# Mutating an antibody Fv against transmembrane protein 256

The target was transmembrane protein 256: MAGVGAAFRRLGALSGAGALGLASYGAHGAQFPDAYGKELFDKANKHHFLHSLALLGVPSCRKPVWAGLLLASGTTLFCTSFYYQALSGDTSIQTLGPVGGSLLILGWLALAF

The starting Fv (heavy chain H: and light chain L:, each numbered sequentially; target residues take no prefix): VH: QVQLQESGPGLVKPSETLSLTCTVSGFSVSSYHWHWVRQAPGKGLEWLGVIYPGGNTKYNTPFTSRLTISVDTSKNQFSLKLSSVTAADTAVYYCARLNPDGDHHWGQGTLVTVSS VL: EIVLTQSPDFQSVTPKEKVTITCRASQSIETNLHWYQQKPDQSPKLLIKHANELVSGIPSRFSGSGSGTDFTLTINSLEAEDAATYYCQQSYSQPFTFGQGTKLEIK

This is the structural model for those sequences.
Amino acid sequence: MAGVGAAFRRLGALSGAGALGLASYGAHGAQFPDAYGKELFDKANKHHFLHSLALLGVPSCRKPVWAGLLLASGTTLFCTSFYYQALSGDTSIQTLGPVGGSLLILGWLALAF
Amino acid sequence: QVQLQESGPGLVKPSETLSLTCTVSGFSVSSYHWHWVRQAPGKGLEWLGVIYPGGNTKYNTPFTSRLTISVDTSKNQFSLKLSSVTAADTAVYYCARLNPDGDHHWGQGTLVTVSS
Amino acid sequence: EIVLTQSPDFQSVTPKEKVTITCRASQSIETNLHWYQQKPDQSPKLLIKHANELVSGIPSRFSGSGSGTDFTLTINSLEAEDAATYYCQQSYSQPFTFGQGTKLEIK
């Protein structure tokens, strides 16, 4: 039976595997609107990896529910918004990026406690 | 091999809507980005916009209020509508595939004249 | 919007001579610049992709060079069939843009 911290560790591991799959897709399969889109995809993918690794640390912190929820939701909003813009060229959900970024900052701080 | 062919009326009255269709052969219209480019007589090339897989679009700034690009996957076609036309919209209209990797294909072009 | 400025606007050239056409971008586009040839009543024809890559089927007398903001199309021994208008085009960022064109005529 897995605790909340272990659930977020598993989520971080699956998300990290997904980030690797998307890196391969970006390198080999994706057709970007322009060169700027490729750059944005790579930056989003870097963040996707980094925050997936942060989720692996959630079981070790004092408040795993807080850290896990903030990191997971922040990763979703940040990475989805930039992956979408990178592949589609559409900036309509671009404002979700800063919201996701704020959640990620709070999540990293929560890991400290 | 990808082939593109424009079709539509060659004459449009001022203030009406210019409507063109591009038929794609040799490739699925739903798989890639498809562009419209125009060229006024004696002038240079002007990029109008693009439609992406999934139906999202991006339009060049002067056309954002007048331009609609759409796709019809059942007919393997994508389309252009330009509303409220004036004589300044008289041009040869090209449909094109302009992949950033350099895989570029152009239609034959069709002249559309805006005149009373 | 990235503005592409070609030079010259027009050039009349003796056959067999070397022709140079330049394209300057308003910001760096790295190597994301393409060269087109257009003859009257025809669609644009891609000659050079990514600044210096010759497209299959294009004569080797055509070449391209440059990166960043300054790009050059060169025709090493002009043939009569090369009389056309030439455009540069950038694919770095949408909206895609074209240079104003360079019309090349044979003396």

All effects on binding were predicted by scoring interfaces that were themselves computer models, so neither structures nor outcomes were measured.

## Step 1. H:H33L

The first mutation put leucine in place of H:His33, a CDR-H1 residue that hydrogen-bonded to the backbone of the target's Gln31 and lay against Phe32 and Pro33. The variant came out level in the prediction and was not kept. Leucine touched Gln31 and Pro33 without the hydrogen bond, so nonpolar contact may have made up for the loss.

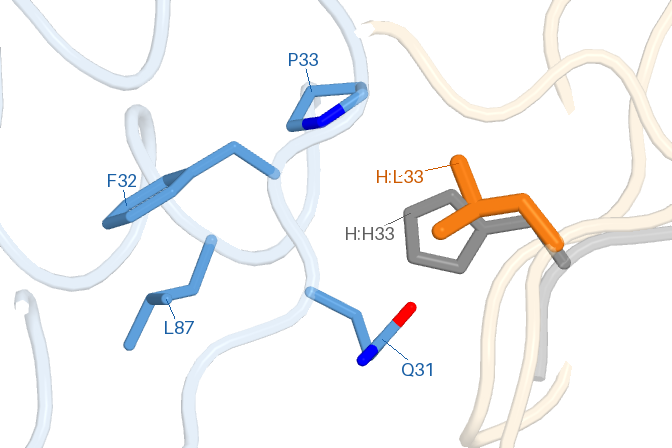
H:H33L beside Gln31, Phe32, Pro33 and Leu87, with the old side chain gray, the new one orange and target residues blue. In every panel, a dashed line is a polar contact in that particular model; the discussion ignores those that don't recur across predictions.

## Step 2. L:S91Y

In CDR-L3, L:Ser91, which only grazed Asp34 and Ala35, became tyrosine. This was inferior by the score, and the starting design stayed. The backbone of L:Tyr91 hydrogen-bonded to that of Ala35, and L:Asn32 also came against Ala35. Those gains do not explain the result, though the ring may have been hard to accommodate.

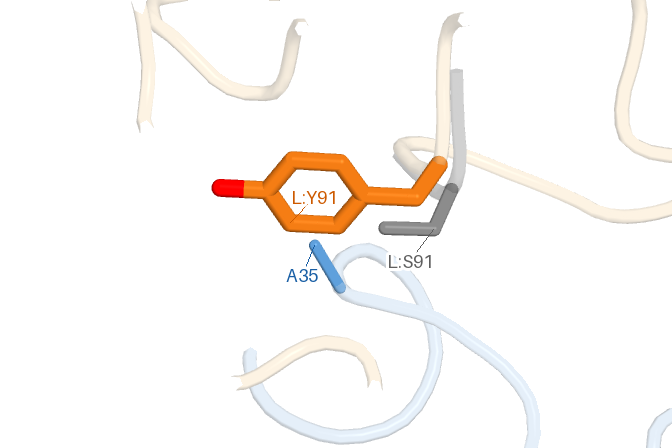
L:S91Y with target residue Ala35.

## Step 3. H:Y32F

H:Tyr32 in CDR-H1 rested on Gln31, and the change to phenylalanine removed its hydroxyl. The score hardly moved, so tyrosine remained. Phenylalanine met Gln31 as well, suggesting that the hydroxyl added little to this contact.

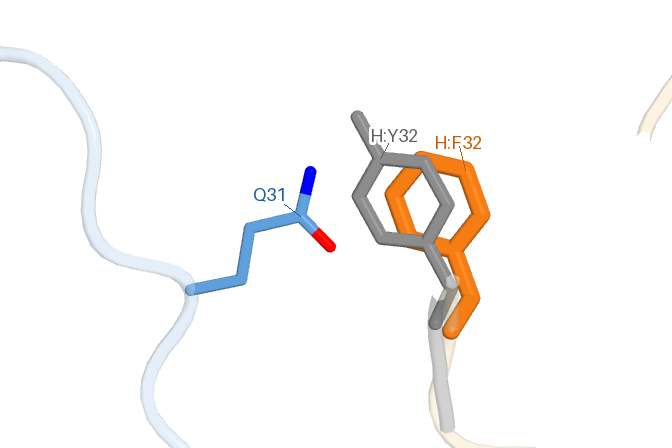
H:Y32F with target residue Gln31.

## Step 4. H:N56I

Isoleucine replaced H:Asn56, which sat against Asp90 from CDR-H2. The prediction was essentially a tie, and the mutation was dropped. Isoleucine gave up Asp90 and only brushed Tyr84 and Ser88, so the original contact was probably worth little.

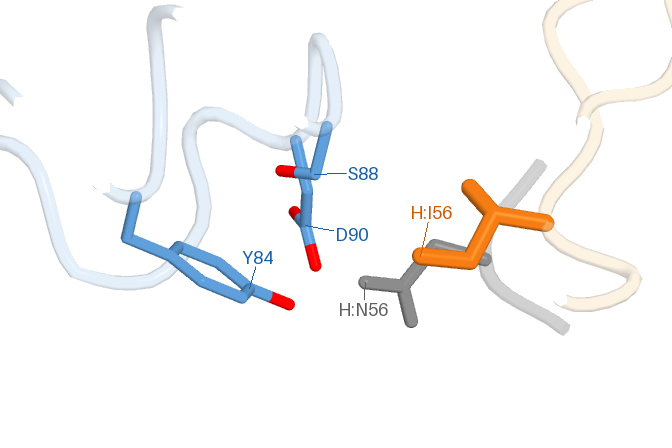
H:N56I near target residues Tyr84, Ser88 and Asp90.

## Step 5. L:Q94R

L:Gln94 in CDR-L3 was changed to arginine. The glutamine lay along Pro33 and Asp34, hydrogen-bonding to the Pro33 backbone through its side chain and to Asp34 through its own backbone. The variant came out behind in the prediction and was discarded. Arginine could not be placed reliably in the model, which leaves the cause uncertain. A positive charge near Asp34 might look attractive, but the longer side chain may not have fitted.

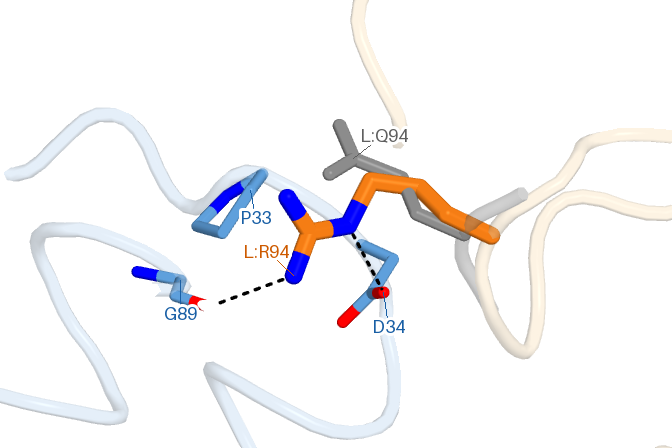
L:Q94R with Pro33, Asp34 and Gly89 of the target.

## Step 6. H:Y52S

H:Tyr52, whose ring reached from CDR-H2 to Pro33, Ser88 and Gly89, was cut back to serine. This came out ahead in the prediction and became the best design so far.

Serine hydrogen-bonded to the backbone of Ser88. H:Asn56 now did likewise, and H:Asn99 gained a hydrogen bond to Gln31. Removing the ring probably let the heavy chain settle against the target, with a small polar group meeting exposed backbone.

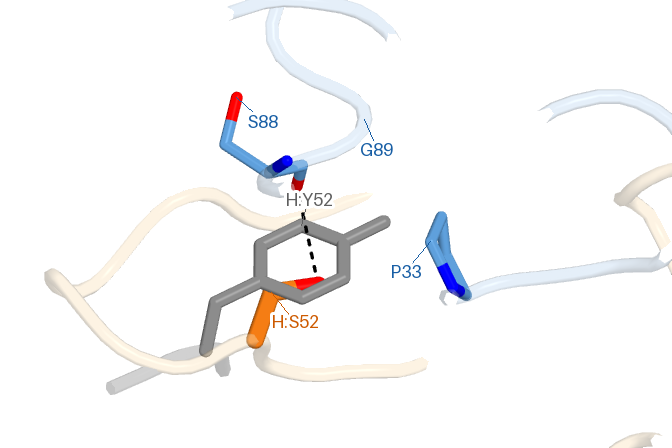
H:Y52S with target residues Pro33, Ser88 and Gly89.

## Step 7. L:S91W/L:S93N

With H:Y52S in place, L:Ser91 became tryptophan and L:Ser93 became asparagine. The former now shared a backbone hydrogen bond with Ala35, while the latter scarcely reached Asp34. The pair was far inferior by the score and was rejected.

L:Trp91 kept the backbone bond and L:Asn93 met Tyr36, but the heavy chain suffered: H:His33 lost Phe32, H:Pro100 lost Asp34, and H:Asn99 lost its hydrogen bond to Gln31. Bulk at L:91 may have shifted the Fv on the target, which would agree with step 2, although neither mutation was tested alone.

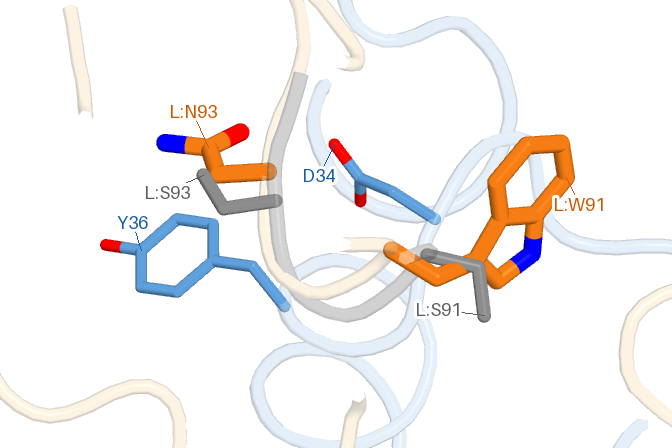
L:S91W/L:S93N with target residues Asp34 and Tyr36.

## Step 8. H:H33F

Phenylalanine was tried in place of H:His33, which by now touched Gln31, Phe32 and Pro33 and still bonded to the Gln31 backbone. It finished about even with the best design so far and was not adopted. The new ring covered the same residues without that bond. H:Asn56 also let go of Ser88 and Asp90, and H:Asn99 lost its bond to Gln31. Better nonpolar packing may have balanced these losses.

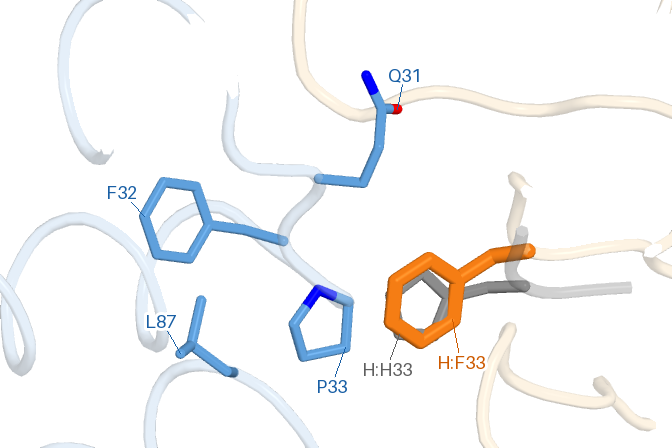
H:H33F among target residues Gln31, Phe32, Pro33 and Leu87.

## Step 9. H:D101S

H:Asp101 in CDR-H3, which had no consistent contact with the target, became serine. The prediction was practically unchanged, and aspartate stayed. Serine did not engage the target either, so this charge was probably too remote to matter.

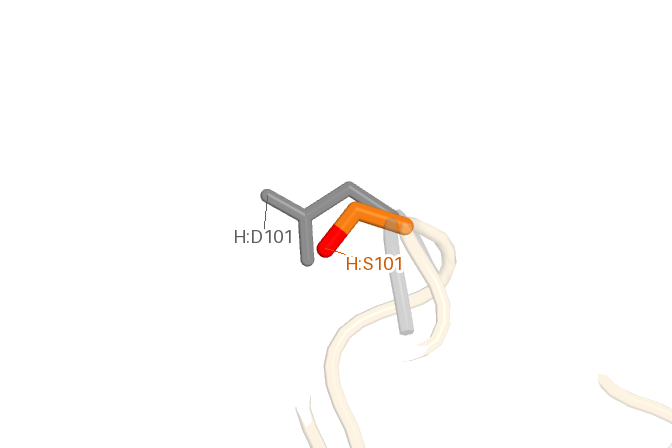
H:D101S, with no target residue near enough to be drawn.

## Step 10. H:H33F/L:S93Y

Phenylalanine again replaced H:His33 over Gln31, Phe32 and Pro33, this time alongside tyrosine for L:Ser93, which only skimmed Asp34. The combination was superior by the score, and both mutations joined H:Y52S in the best design so far.

L:Tyr93 lay against Tyr36. H:Phe33 kept the histidine's packing but not its hydrogen bond, and H:Asn56 again lost its hold on Ser88 and Asp90. Since H:H33F alone had been neutral in the same background, the gain most likely came from the new contact with Tyr36, though cooperation between the mutations could not be excluded.

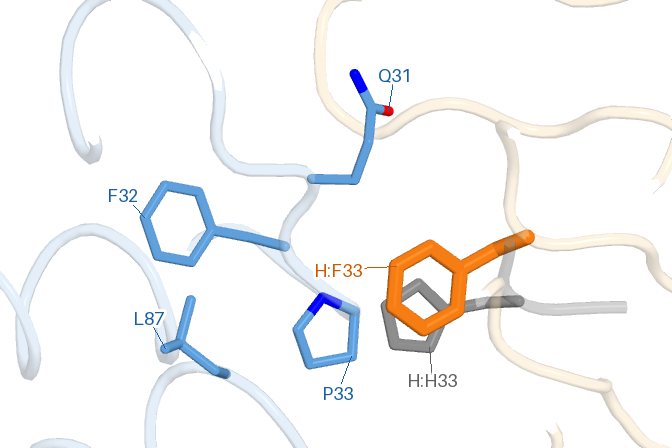
H:H33F with Gln31, Phe32, Pro33 and Leu87 of the target.

## Step 11. L:Q94L

Leucine replaced L:Gln94, which still touched and hydrogen-bonded to both Pro33 and Asp34. The two designs scored about alike, and glutamine was retained. Leucine lost Pro33 but preserved the packing and backbone bond with Asp34. The glutamine's side-chain hydrogen bond therefore seemed dispensable.

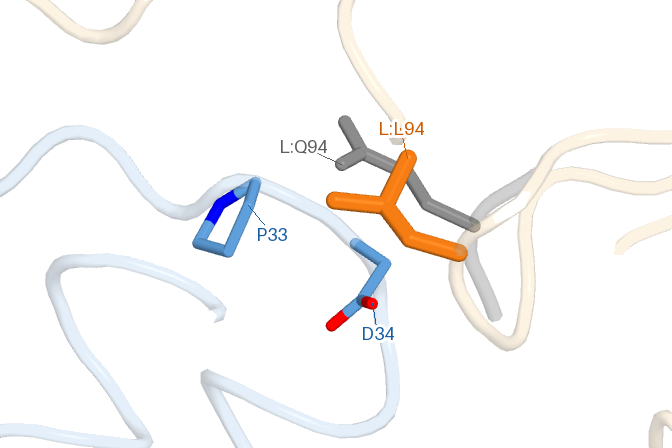
L:Q94L with target residues Pro33 and Asp34.

## Step 12. L:N32L/L:Q94M

L:Asn32, resting on Ala35 from CDR-L1, became leucine, while L:Gln94, on Pro33 and Asp34, became methionine. This variant fell behind in the prediction and was set aside.

L:Leu32 still touched Ala35, and L:Met94 kept everything except the side-chain bond to Pro33. Losing that bond had been harmless in step 11, so the contacts offered no clear explanation. The polar group at L:32 may have mattered, or methionine may have fitted poorly.

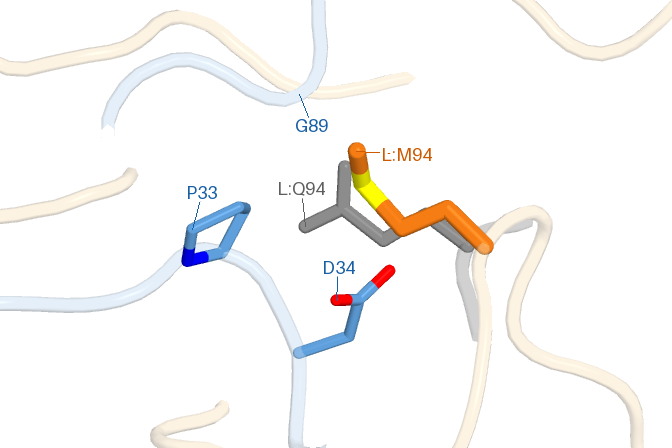
L:Q94M near target residues Pro33, Asp34 and Gly89.

## Step 13. H:N56V

H:Asn56, left with only a glancing contact to Ser88, was changed to valine. The score showed no real difference, and the mutation was not carried forward. Valine did lean on Ser88 and Asp90, but such a short side chain perhaps buried too little surface to help.

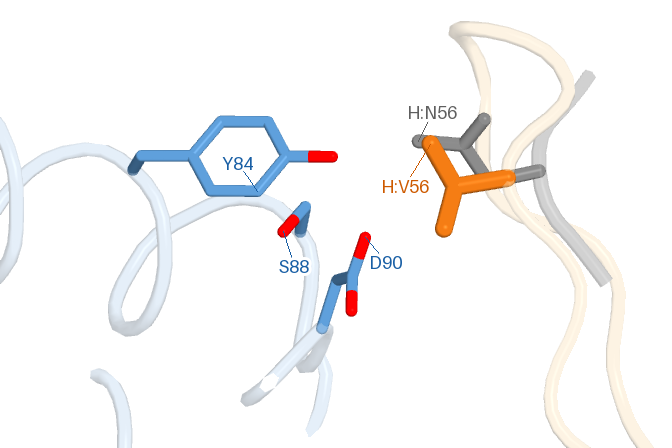
H:N56V with target residues Tyr84, Ser88 and Asp90.

## Step 14. L:Y92F

Phenylalanine replaced L:Tyr92 in CDR-L3. The tyrosine's backbone paired with the backbone of Ala35 and Tyr36, at the start of a target helix, while its side chain touched Tyr36 and hydrogen-bonded to Glu39. The variant drew level in the prediction, so tyrosine stayed. Only the backbone bonds survived, which suggests that they were the main contribution of this position.

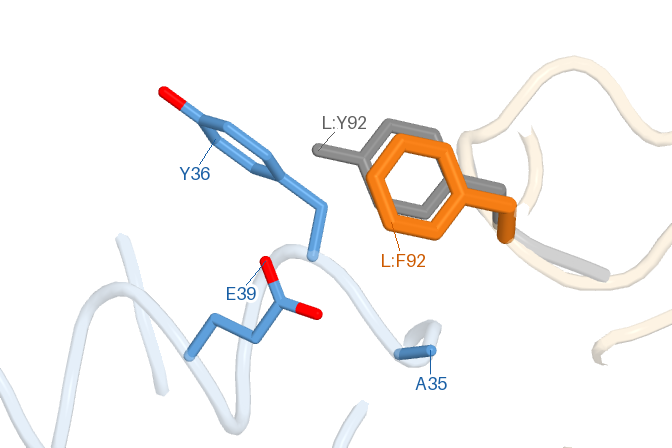
L:Y92F with target residues Ala35, Tyr36 and Glu39.

## Step 15. L:F96G

L:Phe96, a CDR-L3 residue bearing on Asp34, was reduced to glycine. The result was about equal by the score and was not kept. Glycine made no lasting contact, while H:Phe33 picked up Ser88. That may have compensated, or the ring's contact with a charged residue may never have been worth much.

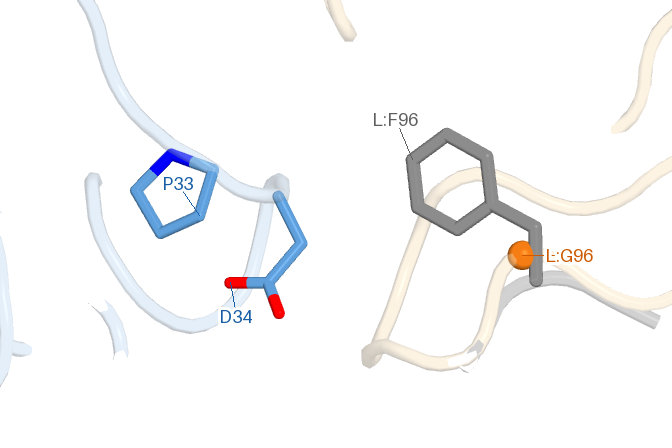
L:F96G with Pro33 and Asp34 of the target.

## Step 16. H:N56Y

H:Asn56, still just brushing Ser88, was next replaced with tyrosine. The variant came out ahead in the prediction and took over as the best design so far.

The tyrosine lay against Gly89 and Asp90 in a target loop. Glycine leaves its backbone exposed, and a flat ring can cover such a surface well. That could explain why tyrosine helped where the smaller, branched valine and isoleucine had not, although isoleucine was tested with H:Tyr52 still present.

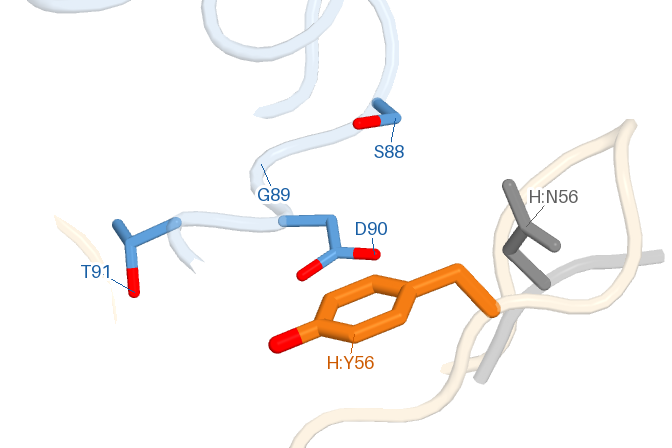
H:N56Y with target residues Ser88, Gly89, Asp90 and Thr91.

## Step 17. L:F96M

On this new background, methionine replaced L:Phe96 next to Asp34. Neither design had a clear edge in the prediction, and phenylalanine remained. Methionine kept the contact with Asp34, while L:Tyr92 lost its packing against Glu39. As in step 15, the ring did not appear essential.

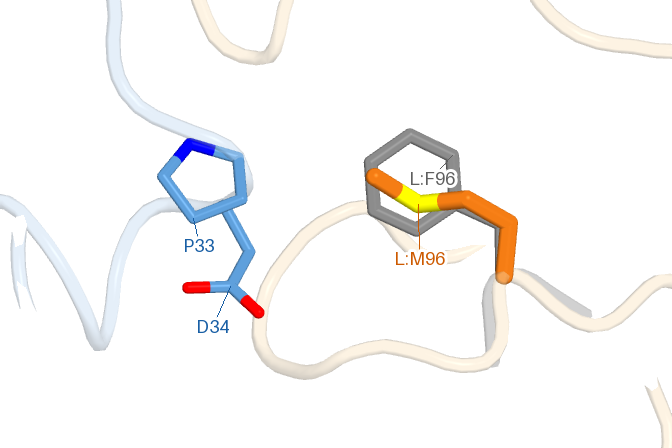
L:F96M with target residues Pro33 and Asp34.

## Step 18. H:Y32R/L:Y93L

H:Tyr32, lying on Gln31, became arginine, and L:Tyr93, lying on Tyr36, became leucine. The pair roughly matched the best design so far by the score and did not displace it. Arginine both touched and hydrogen-bonded to Gln31, and leucine maintained contact with Tyr36. Both positions may accept other sizeable side chains, though a gain at one could have hidden a loss at the other.

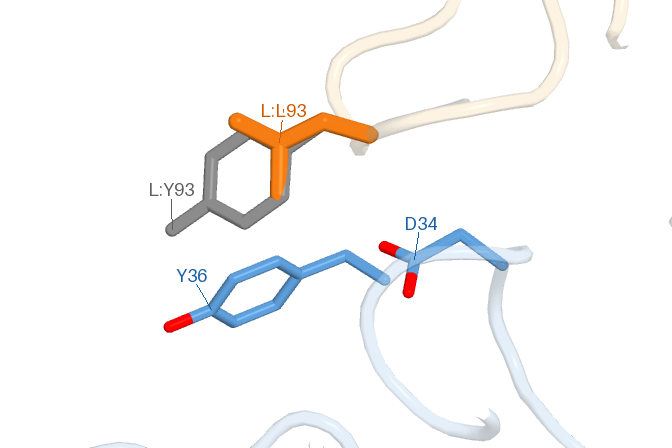
L:Y93L with target residues Asp34 and Tyr36.

## The final design

The best design overall was the one from step 16: VH: QVQLQESGPGLVKPSETLSLTCTVSGFSVSSYFWHWVRQAPGKGLEWLGVISPGGYTKYNTPFTSRLTISVDTSKNQFSLKLSSVTAADTAVYYCARLNPDGDHHWGQGTLVTVSS VL: EIVLTQSPDFQSVTPKEKVTITCRASQSIETNLHWYQQKPDQSPKLLIKHANELVSGIPSRFSGSGSGTDFTLTINSLEAEDAATYYCQQSYYQPFTFGQGTKLEIK

It carried H:H33F/H:Y52S/H:N56Y/L:S93Y and was far superior to the starting Fv by the score, with a confidently predicted interface.

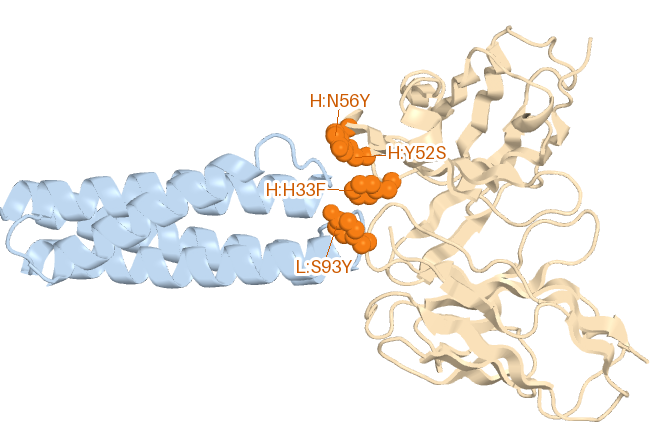
The whole final complex, with the target pale blue, the Fv pale orange and the side chains that differ from the start as orange spheres.

## What this target wants from a binder

The modelled interface centred on the target loop from Gln31 to Asp34, the start of the following helix, and the stretch from Ser88 to Asp90. H:Tyr32, H:Phe33 and H:Pro100 covered the first loop with help from L:Gln94 and L:Phe96. CDR-L3 held Asp34, Ala35 and Tyr36 through hydrogen bonds from its backbone at L:91, L:92 and L:94.

The predictions favored a small polar residue at H:52 near the Ser88 backbone, an aromatic ring at H:56 over Gly89 and Asp90, and probably a side chain at L:93 large enough to cover Tyr36, such as tyrosine or perhaps leucine. They were tolerant elsewhere, accepting histidine, leucine or phenylalanine at H:33, tyrosine or phenylalanine at H:32 and L:92, glutamine or leucine at L:94, and even glycine at L:96. Individual side-chain hydrogen bonds could often be lost at little predicted cost.

The changes to avoid all involved the light chain. The predictions favored keeping serine over a bulky aromatic at L:91, and disfavored both arginine at L:94 and the pair L:N32L/L:Q94M. Overall, they favored preserving the fit of the CDR-L3 backbone while matching side-chain size to the target surface around it.